What Shapes a Nanobody's Grip on the DNA Polymerase III Chi Subunit

The target is the chi subunit of DNA polymerase III from Liberibacter, possibly one domain of it, and the binder is a nanobody. The structures and binding outcomes here are all computed; nothing has been measured in the laboratory.

Target sequence: MTDFLFCRFKHNWQNDFLILLESEYQNGLRISIQCGSERIRDALNERLWTWKRDSFMPHGIDVGEEEALASFQPILLTVSSNNANASMVRFFVDQASMHIGDMDHYKKIIFIINTDDQESLKWGRANWKNLKSNGYTLTFL

Starting nanobody: QVQLVESGGGLVQPGRSLRLSCAASGYTPSNVIMAWYRQAPGKQRELVASIGRSGITNYADSVKGRFTISRDNGKNTVYLQMNSLKPEDTAVYYCNVNLGRYWGQGTQVTVSS

Modelled complex:
Amino acid sequence: MTDFLFCRFKHNWQNDFLILLESEYQNGLRISIQCGSERIRDALNERLWTWKRDSFMPHGIDVGEEEALASFQPILLTVSSNNANASMVRFFVDQASMHIGDMDHYKKIIFIINTDDQESLKWGRANWKNLKSNGYTLTFL
Amino acid sequence: QVQLVESGGGLVQPGRSLRLSCAASGYTPSNVIMAWYRQAPGKQRELVASIGRSGITNYADSVKGRFTISRDNGKNTVYLQMNSLKPEDTAVYYCNVNLGRYWGQGTQVTVSS
């Protein structure tokens, strides 16, 4: 049964998200991160190498020269609905559109909400309502 | 690997209070989400309360106004103050950190006349 989780962060949501991502990576399952824009995908892709001293989380993107490596990445960043690394945990950040082709595949789906951003709050509520109306069990954190 | 040790449960009469605590050890980075869950026999584990690093809290509707979650800076400890306990609060209570997959043994809370 897929766990749907909605996490709320204030201020610089990226720092709290990266701490949570590291925790999930240490659980040993493959992870994908669906971003709402290429700008945020690329910024997170770069930041993951430098955000924390002594943090090592191999990752990549699913387009361009790296596309051929996507299926091998333990953490894969994308703007698409594809699951090229067969992840079991999927994060939705930066108001990414929820379009999940096989929700039963994932063990966890985690939405990251920035409480300082009214559009992020609206996005979180809309996804909550949509998933709830389809009978999923949701956890709001 | 994070170790989670819950304590403070017990058998109490309706209307009484208990304070649960959970120490998280073996993992030293900031905990961005700390939470209490509970599981009654034959039921799914459910969120009771959560607290984020910035102080954002959430409570299950069934416990609002009666339970208070708090955290201790520097000790990696989360607390649950449970007031006005009801038989419906009877469950094993578990803490969780950063949506981790590891759970402790939990602490039993039994509210009975």

In the starting model, all three CDRs of the nanobody touch the target. From CDR1, V32 and I33 pack on a greasy patch that includes the target's F9, I19 and L20. From CDR2, R53 forms a salt bridge with the target's D16, S54 and I56 lie against K10, and N58 reaches the backbone of F140. From CDR3, L99 packs among L5, L20 and I110, while R101 holds the backbone of N27. Framework residue L47 rests on L141. Each trial below applies one or more mutations to the running best, which is the starting design at first.

Trial 1 combines N31F in CDR1 with R101N in CDR3. The pair is expected to be a stronger binder and becomes the running best. The contacts don't explain why: position 31 has no steady target contact before or after, and N101 only grazes N27 and K108 where R101 had bonded to N27's backbone. The backbone hydrogen bond from the binder's N98 to S23 also disappears.

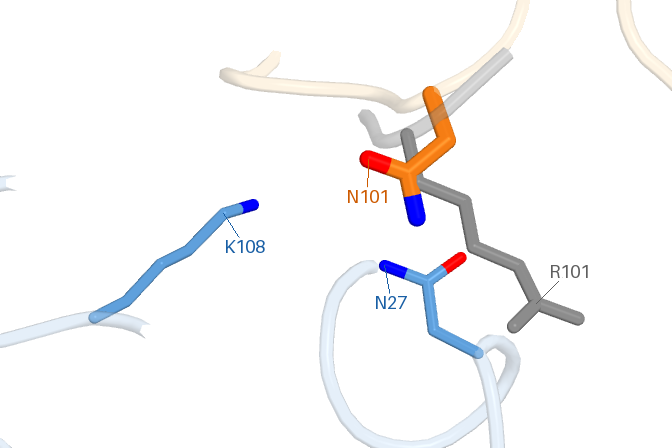
R101N, with the old side chain in gray, the new one in orange and the target's N27 and K108 in blue. Throughout, dashed lines are the polar contacts of just the one model drawn; only those that persist from model to model count as bonds in the text.

Trial 2 brings together Y27F in CDR1, I56R in CDR2 and N101Y in CDR3. It underperforms in silico by a wide margin, so the running best stands. I56 had packed on the target's R8 and K10; R56 still packs on R8 and gains a hydrogen bond to T115, but it sets one positive charge beside another. That repulsion is a likely cost, though the three mutations can't be separated. Y101 does pack on N27, and position 27 has no steady contact either way.

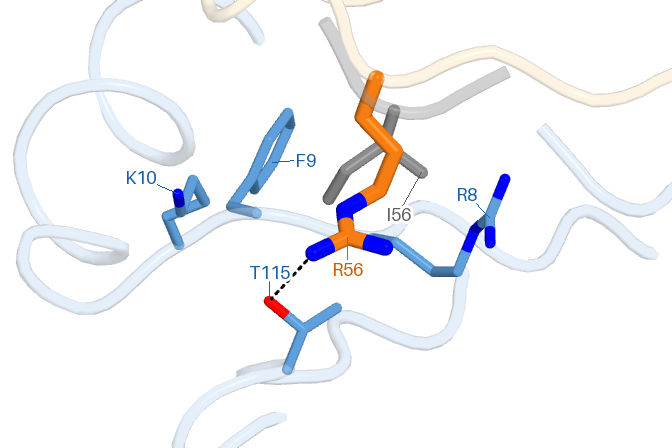
I56R, with the target's R8, F9, K10 and T115.

Trial 3 tests I33T in CDR1, S54R in CDR2 and N98D in CDR3. The result is a large predicted loss, and the mutations are dropped. In the running best, I33 packs on C7, F9 and L141, S54 on K10, and N98 lightly touches the helix around S23. The model can't place this variant reliably, so its new contacts are unknown. Threonine is smaller and more polar than isoleucine, which probably suits the greasy patch less well, but the blame may be shared.

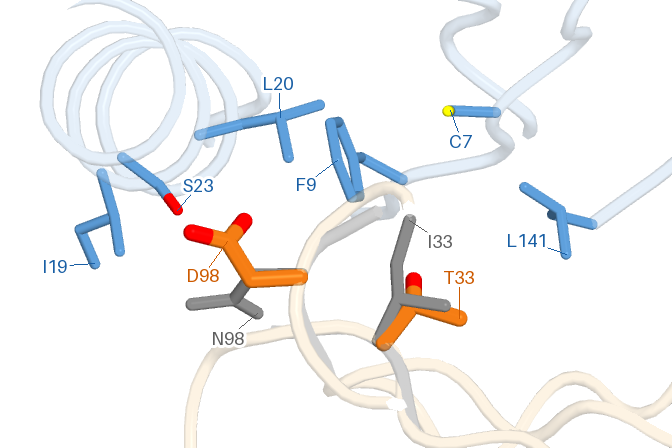
I33T and N98D laid onto the earlier design's pose, with the target's C7, F9, I19, L20, S23 and L141.

Trial 4 applies S50T and I56Q in CDR2 with L99Y in CDR3. Predicted affinity is much lower, and the running best is kept. Y99 keeps its packing on L5 and L141 and its backbone hydrogen bond to K108, but loses L20 and I110. Q56 lets go of K10, and L47 loses L141, while T50 still packs on L141 as S50 did. The likeliest reason is the overall loss of packing, which no single mutation here can be shown to cause.

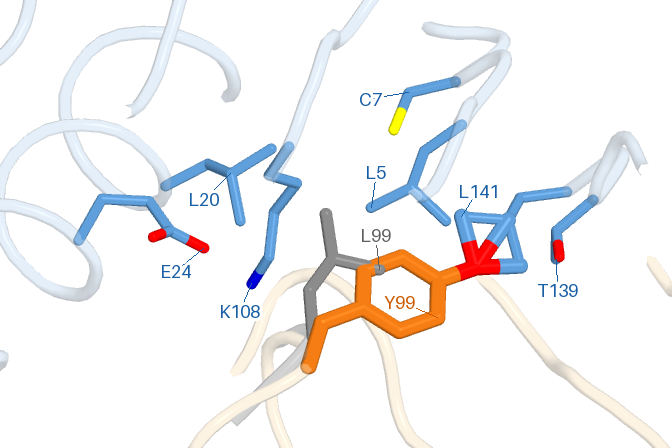
L99Y, with the target's L5, C7, L20, E24, K108, T139 and L141.

Trial 5 makes one mutation, S30N in CDR1. It comes out level with the running best, which stays unchanged. Both side chains pack on the target's I19, and both are small and polar, so it is reasonable that the swap matters little.

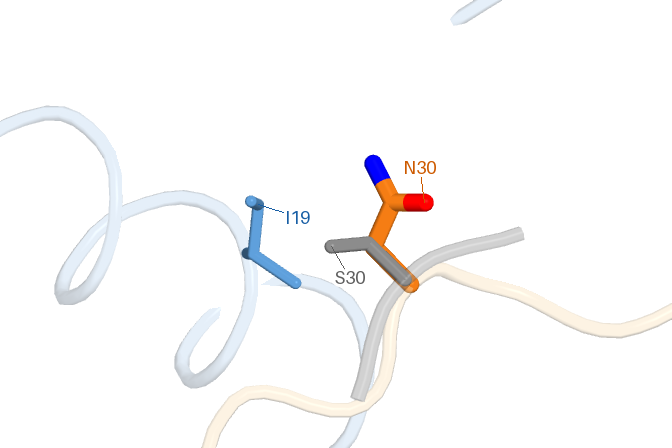
S30N, with the target's I19.

Trial 6 pairs S30N again with two CDR3 mutations, L99D and N101R. This version is superior by the score and becomes the running best. D99 gives up the contacts with L5, L20 and I110 but forms a salt bridge with K108, and its backbone now bonds to N27. It also sits near E24, a like charge. R101, the residue the starting design had, bonds to the backbone of Q26 and packs on N27. Since S30N alone changes little, the gain probably comes from the CDR3 pair, with the new salt bridge a plausible source; the two are not tested apart.

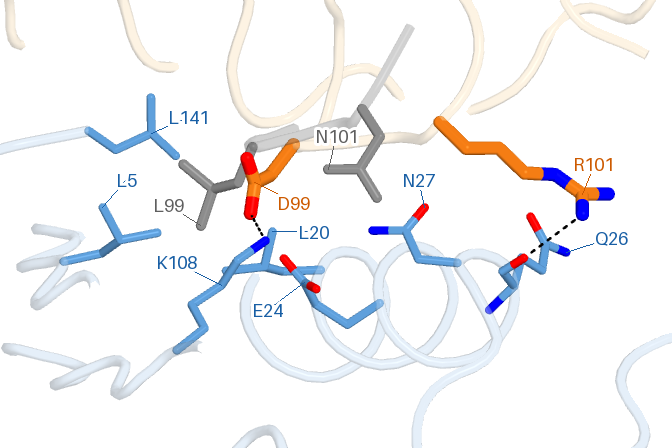
L99D and N101R, with the target's L5, L20, E24, Q26, N27, K108 and L141.

Trial 7 changes two CDR1 positions, N30F and I33P. The combination is expected to be a far weaker binder and is not carried forward. Beforehand, N30 packs on I19 and I33 on F9 and L141. No trustworthy placement comes back for the variant. Proline's rigid ring may disturb the loop that presents these residues, but F30 could equally be involved.

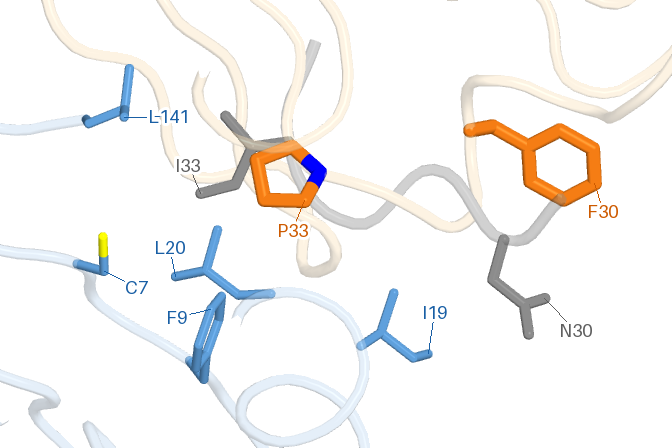
I33P and N30F laid onto the earlier design's pose, with the target's C7, F9, I19, L20 and L141.

Trial 8 joins N30W and I33D in CDR1 with T57D in CDR2. It is inferior by the score, and heavily so; the running best remains. The modelled pose is again unreliable. I33 had been packing on F9 and L141, a setting where a charged aspartate would probably be unwelcome, while T57 had only grazed R8. The trial can't say how much each mutation contributes.

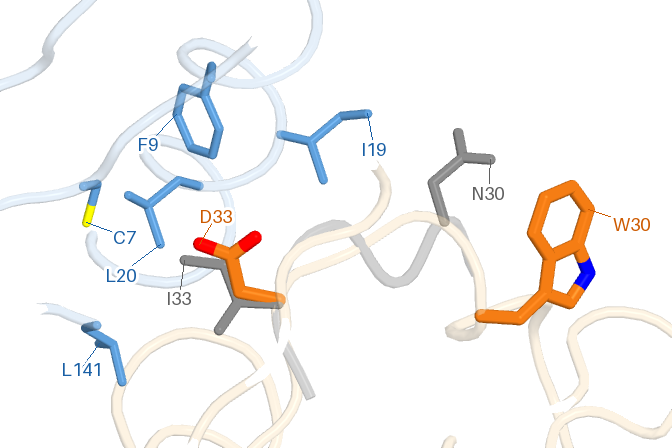
N30W and I33D laid onto the earlier design's pose, with the target's C7, F9, I19, L20 and L141.

Trial 9 takes N30W by itself. Even alone it brings a large predicted loss, so N30 stays. W30 hardly touches I19 or K52, and backbone hydrogen bonds from N98, D99 and R101 to the target's S23 and N27 vanish. The bulk of tryptophan probably doesn't fit where a small side chain had packed, and the loss extends into CDR3.

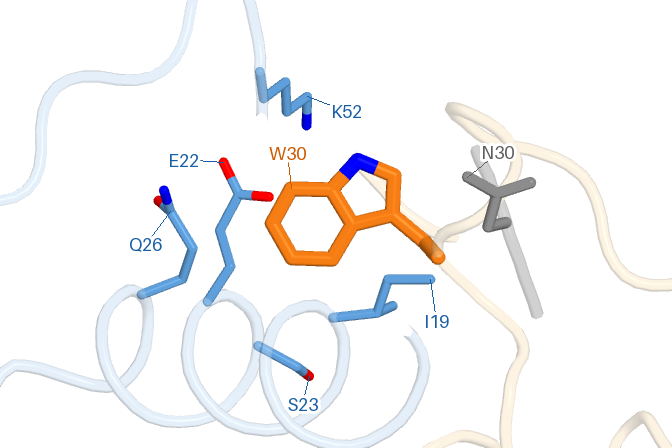
N30W, with the target's I19, E22, S23, Q26 and K52.

Trial 10 sets Y27F in CDR1 beside R53Y in CDR2. Predicted affinity falls sharply, and neither mutation is kept. Y27 only skims D54, whereas R53 holds a salt bridge with D16. The variant has no dependable pose, but tyrosine lacks the positive charge that salt bridge needs, which is the likelier cause.

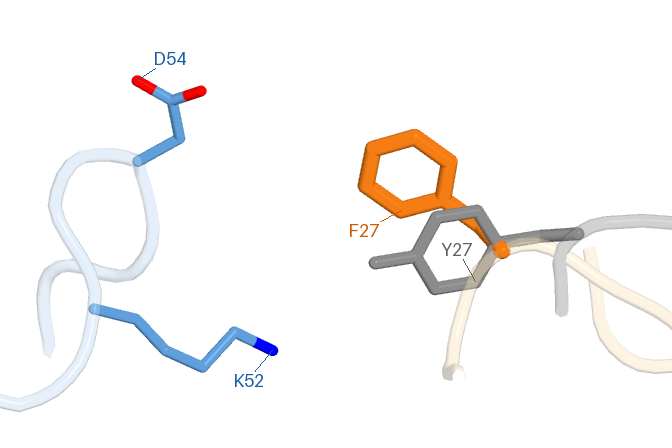
Y27F, with the target's K52 and D54.

Trial 11 alters neighbors in CDR3, N98G and D99R. The pair underperforms in silico by a large margin and is set aside. N98 had offered a backbone hydrogen bond to S23, and D99 a salt bridge with K108. The variant's own contacts can't be read with confidence. Arginine at 99 would put a positive charge where a negative one had met a lysine, a probable source of trouble, though N98G may add to it.

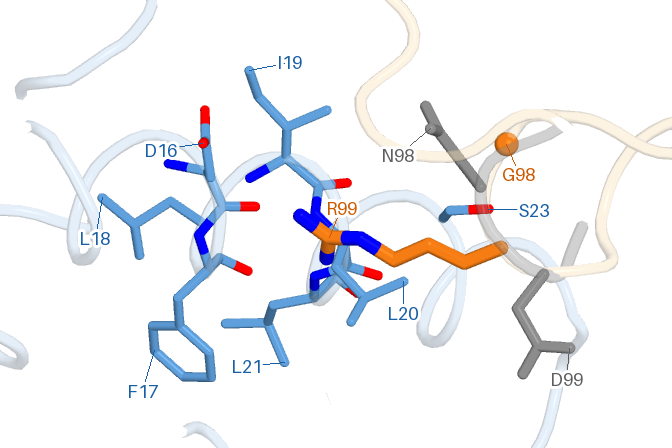
D99R and N98G laid onto the earlier design's pose, with the target's D16, F17, L18, I19, L20, L21 and S23.

Trial 12 mixes N30S in CDR1 with T57L and N58G in CDR2. The outcome is a plain predicted loss, and the running best holds. S30 still packs on I19, and L57 gains a backbone hydrogen bond to R8. N58, however, had bonded to R8 and packed on F140, and G58 has no side chain to do either, which is the most visible loss in the model.

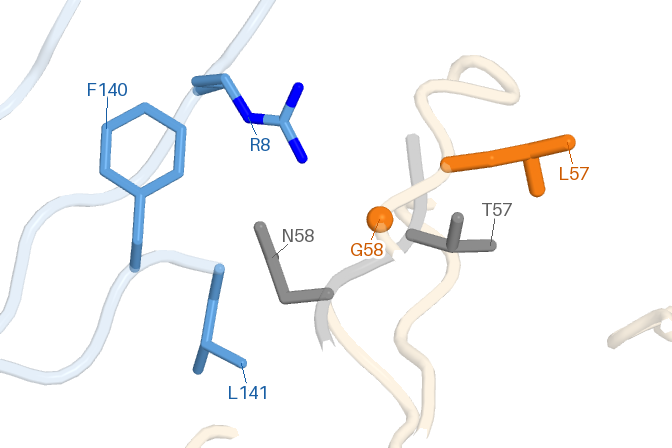
N58G and T57L, with the target's R8, F140 and L141.

Trial 13 is a single CDR2 mutation, G52N. It outperforms the running best in silico and replaces it. G52 has no steady target contact; the side chain of N52 forms a hydrogen bond to the backbone of R8. I33 also picks up packing on L20, and D99 on E24. The new polar bond is the simplest explanation.

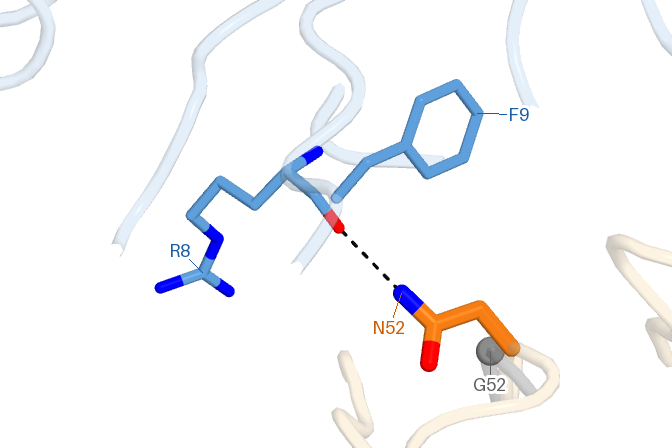
G52N, with the target's R8 and F9.

Trial 14 reshapes CDR1 with V32A and I33L. The design is expected to be a much weaker binder, and the mutations are rejected. Yet A32 still packs on D16 and I19, and L33 on F9, L20 and L141. D99 loses its packing on E24 and its backbone hydrogen bond to N27, while N52 and T57 gain contacts. These mixed changes don't fully account for so large a drop.

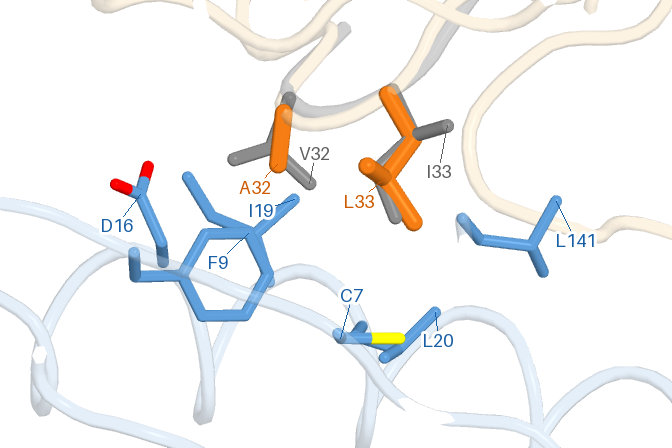
I33L and V32A, with the target's C7, F9, D16, I19, L20 and L141.

Trial 15 tries T57I in CDR2. There is no clear predicted gain or loss, so the running best is retained. Both residues only brush against R8, which fits a position at the margin of the interface. L47 gains packing on T139, without visible benefit.

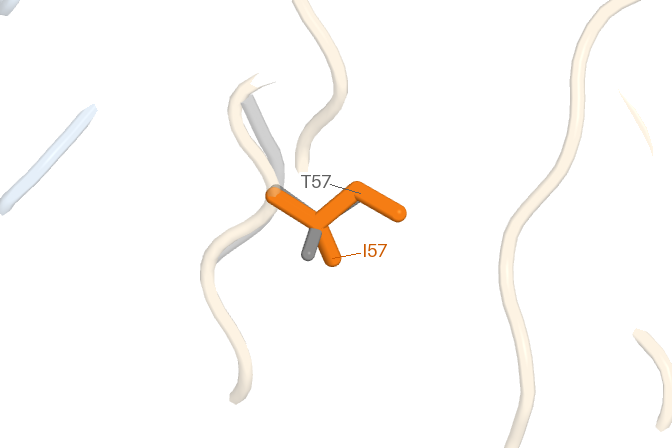
T57I, with no target residue close enough to be drawn.

Trial 16 gathers Y27F from CDR1, S50W from CDR2 and D99N from CDR3. It is far inferior by the score and goes no further. S50 had packed on L141, and D99 had its salt bridge with K108. The variant can't be placed with confidence; losing the charge at 99 is a likely factor, but W50 could matter just as much.

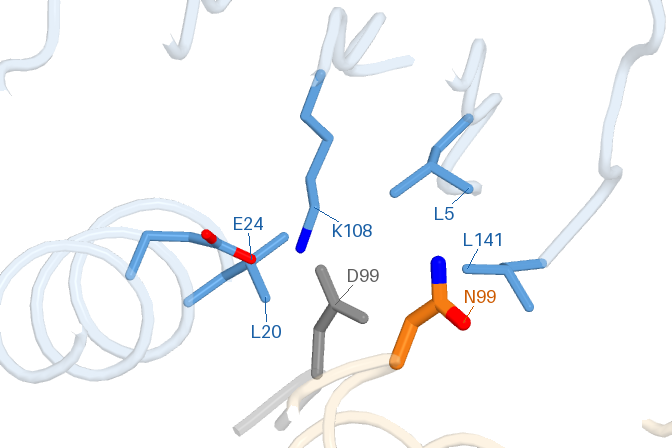
D99N, with the target's L5, L20, E24, K108 and L141.

Trial 17 introduces two acids, I33D in CDR1 and N52D in CDR2. The predicted loss is large, and the running best survives. I33 had packed on F9, L20 and L141, and N52 had bonded to the backbone of R8. With no reliable pose, the cause is uncertain, but a charge at 33 would probably sit badly among greasy neighbors.

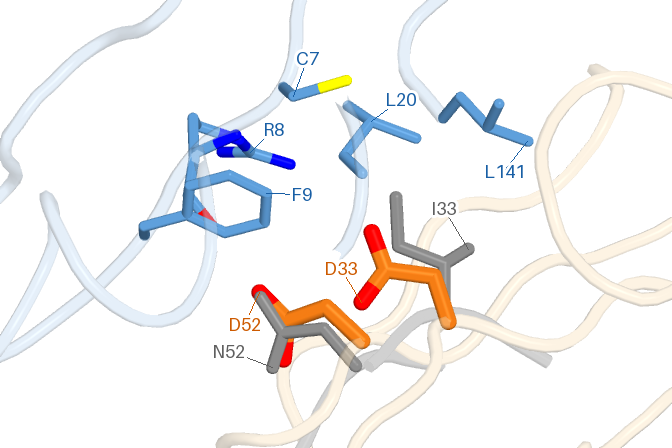
I33D and N52D laid onto the earlier design's pose, with the target's C7, R8, F9, L20 and L141.

The overall best is the design from trial 13, which carries S30N, N31F, G52N and L99D relative to the start, with R101 back in place. It is predicted to bind far better than the starting design.

Final nanobody: QVQLVESGGGLVQPGRSLRLSCAASGYTPNFVIMAWYRQAPGKQRELVASINRSGITNYADSVKGRFTISRDNGKNTVYLQMNSLKPEDTAVYYCNVNDGRYWGQGTQVTVSS

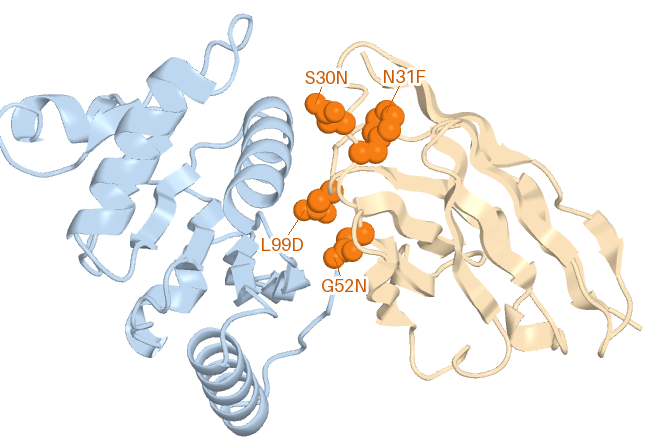
The whole final complex, with the target in pale blue, the binder in pale orange and the side chains that differ from the start as orange spheres.

For this target, the predictions favor a greasy center ringed by polar and charged contacts. Isoleucine at 33 faces F9, L20 and L141; threonine, proline, aspartate and leucine there all appear in much weaker designs, though always with other mutations. Position 30 prefers something small, since serine and asparagine score alike and tryptophan alone is costly. Asparagine at 52, tested alone, is the clearest gain, reaching the backbone of R8. Aspartate at 99 suits K108, and arginine at 101 suits the backbone near Q26 and N27, but their benefit is seen only together. Keeping R53 opposite D16 and N58 near R8 and F140 looks prudent, though neither was tested alone. Position 57 tolerates isoleucine and seems to matter little. What to avoid, as far as these predictions go, is bulk at 30, charge or a changed shape at 33, and added positive charge near R8 or K108.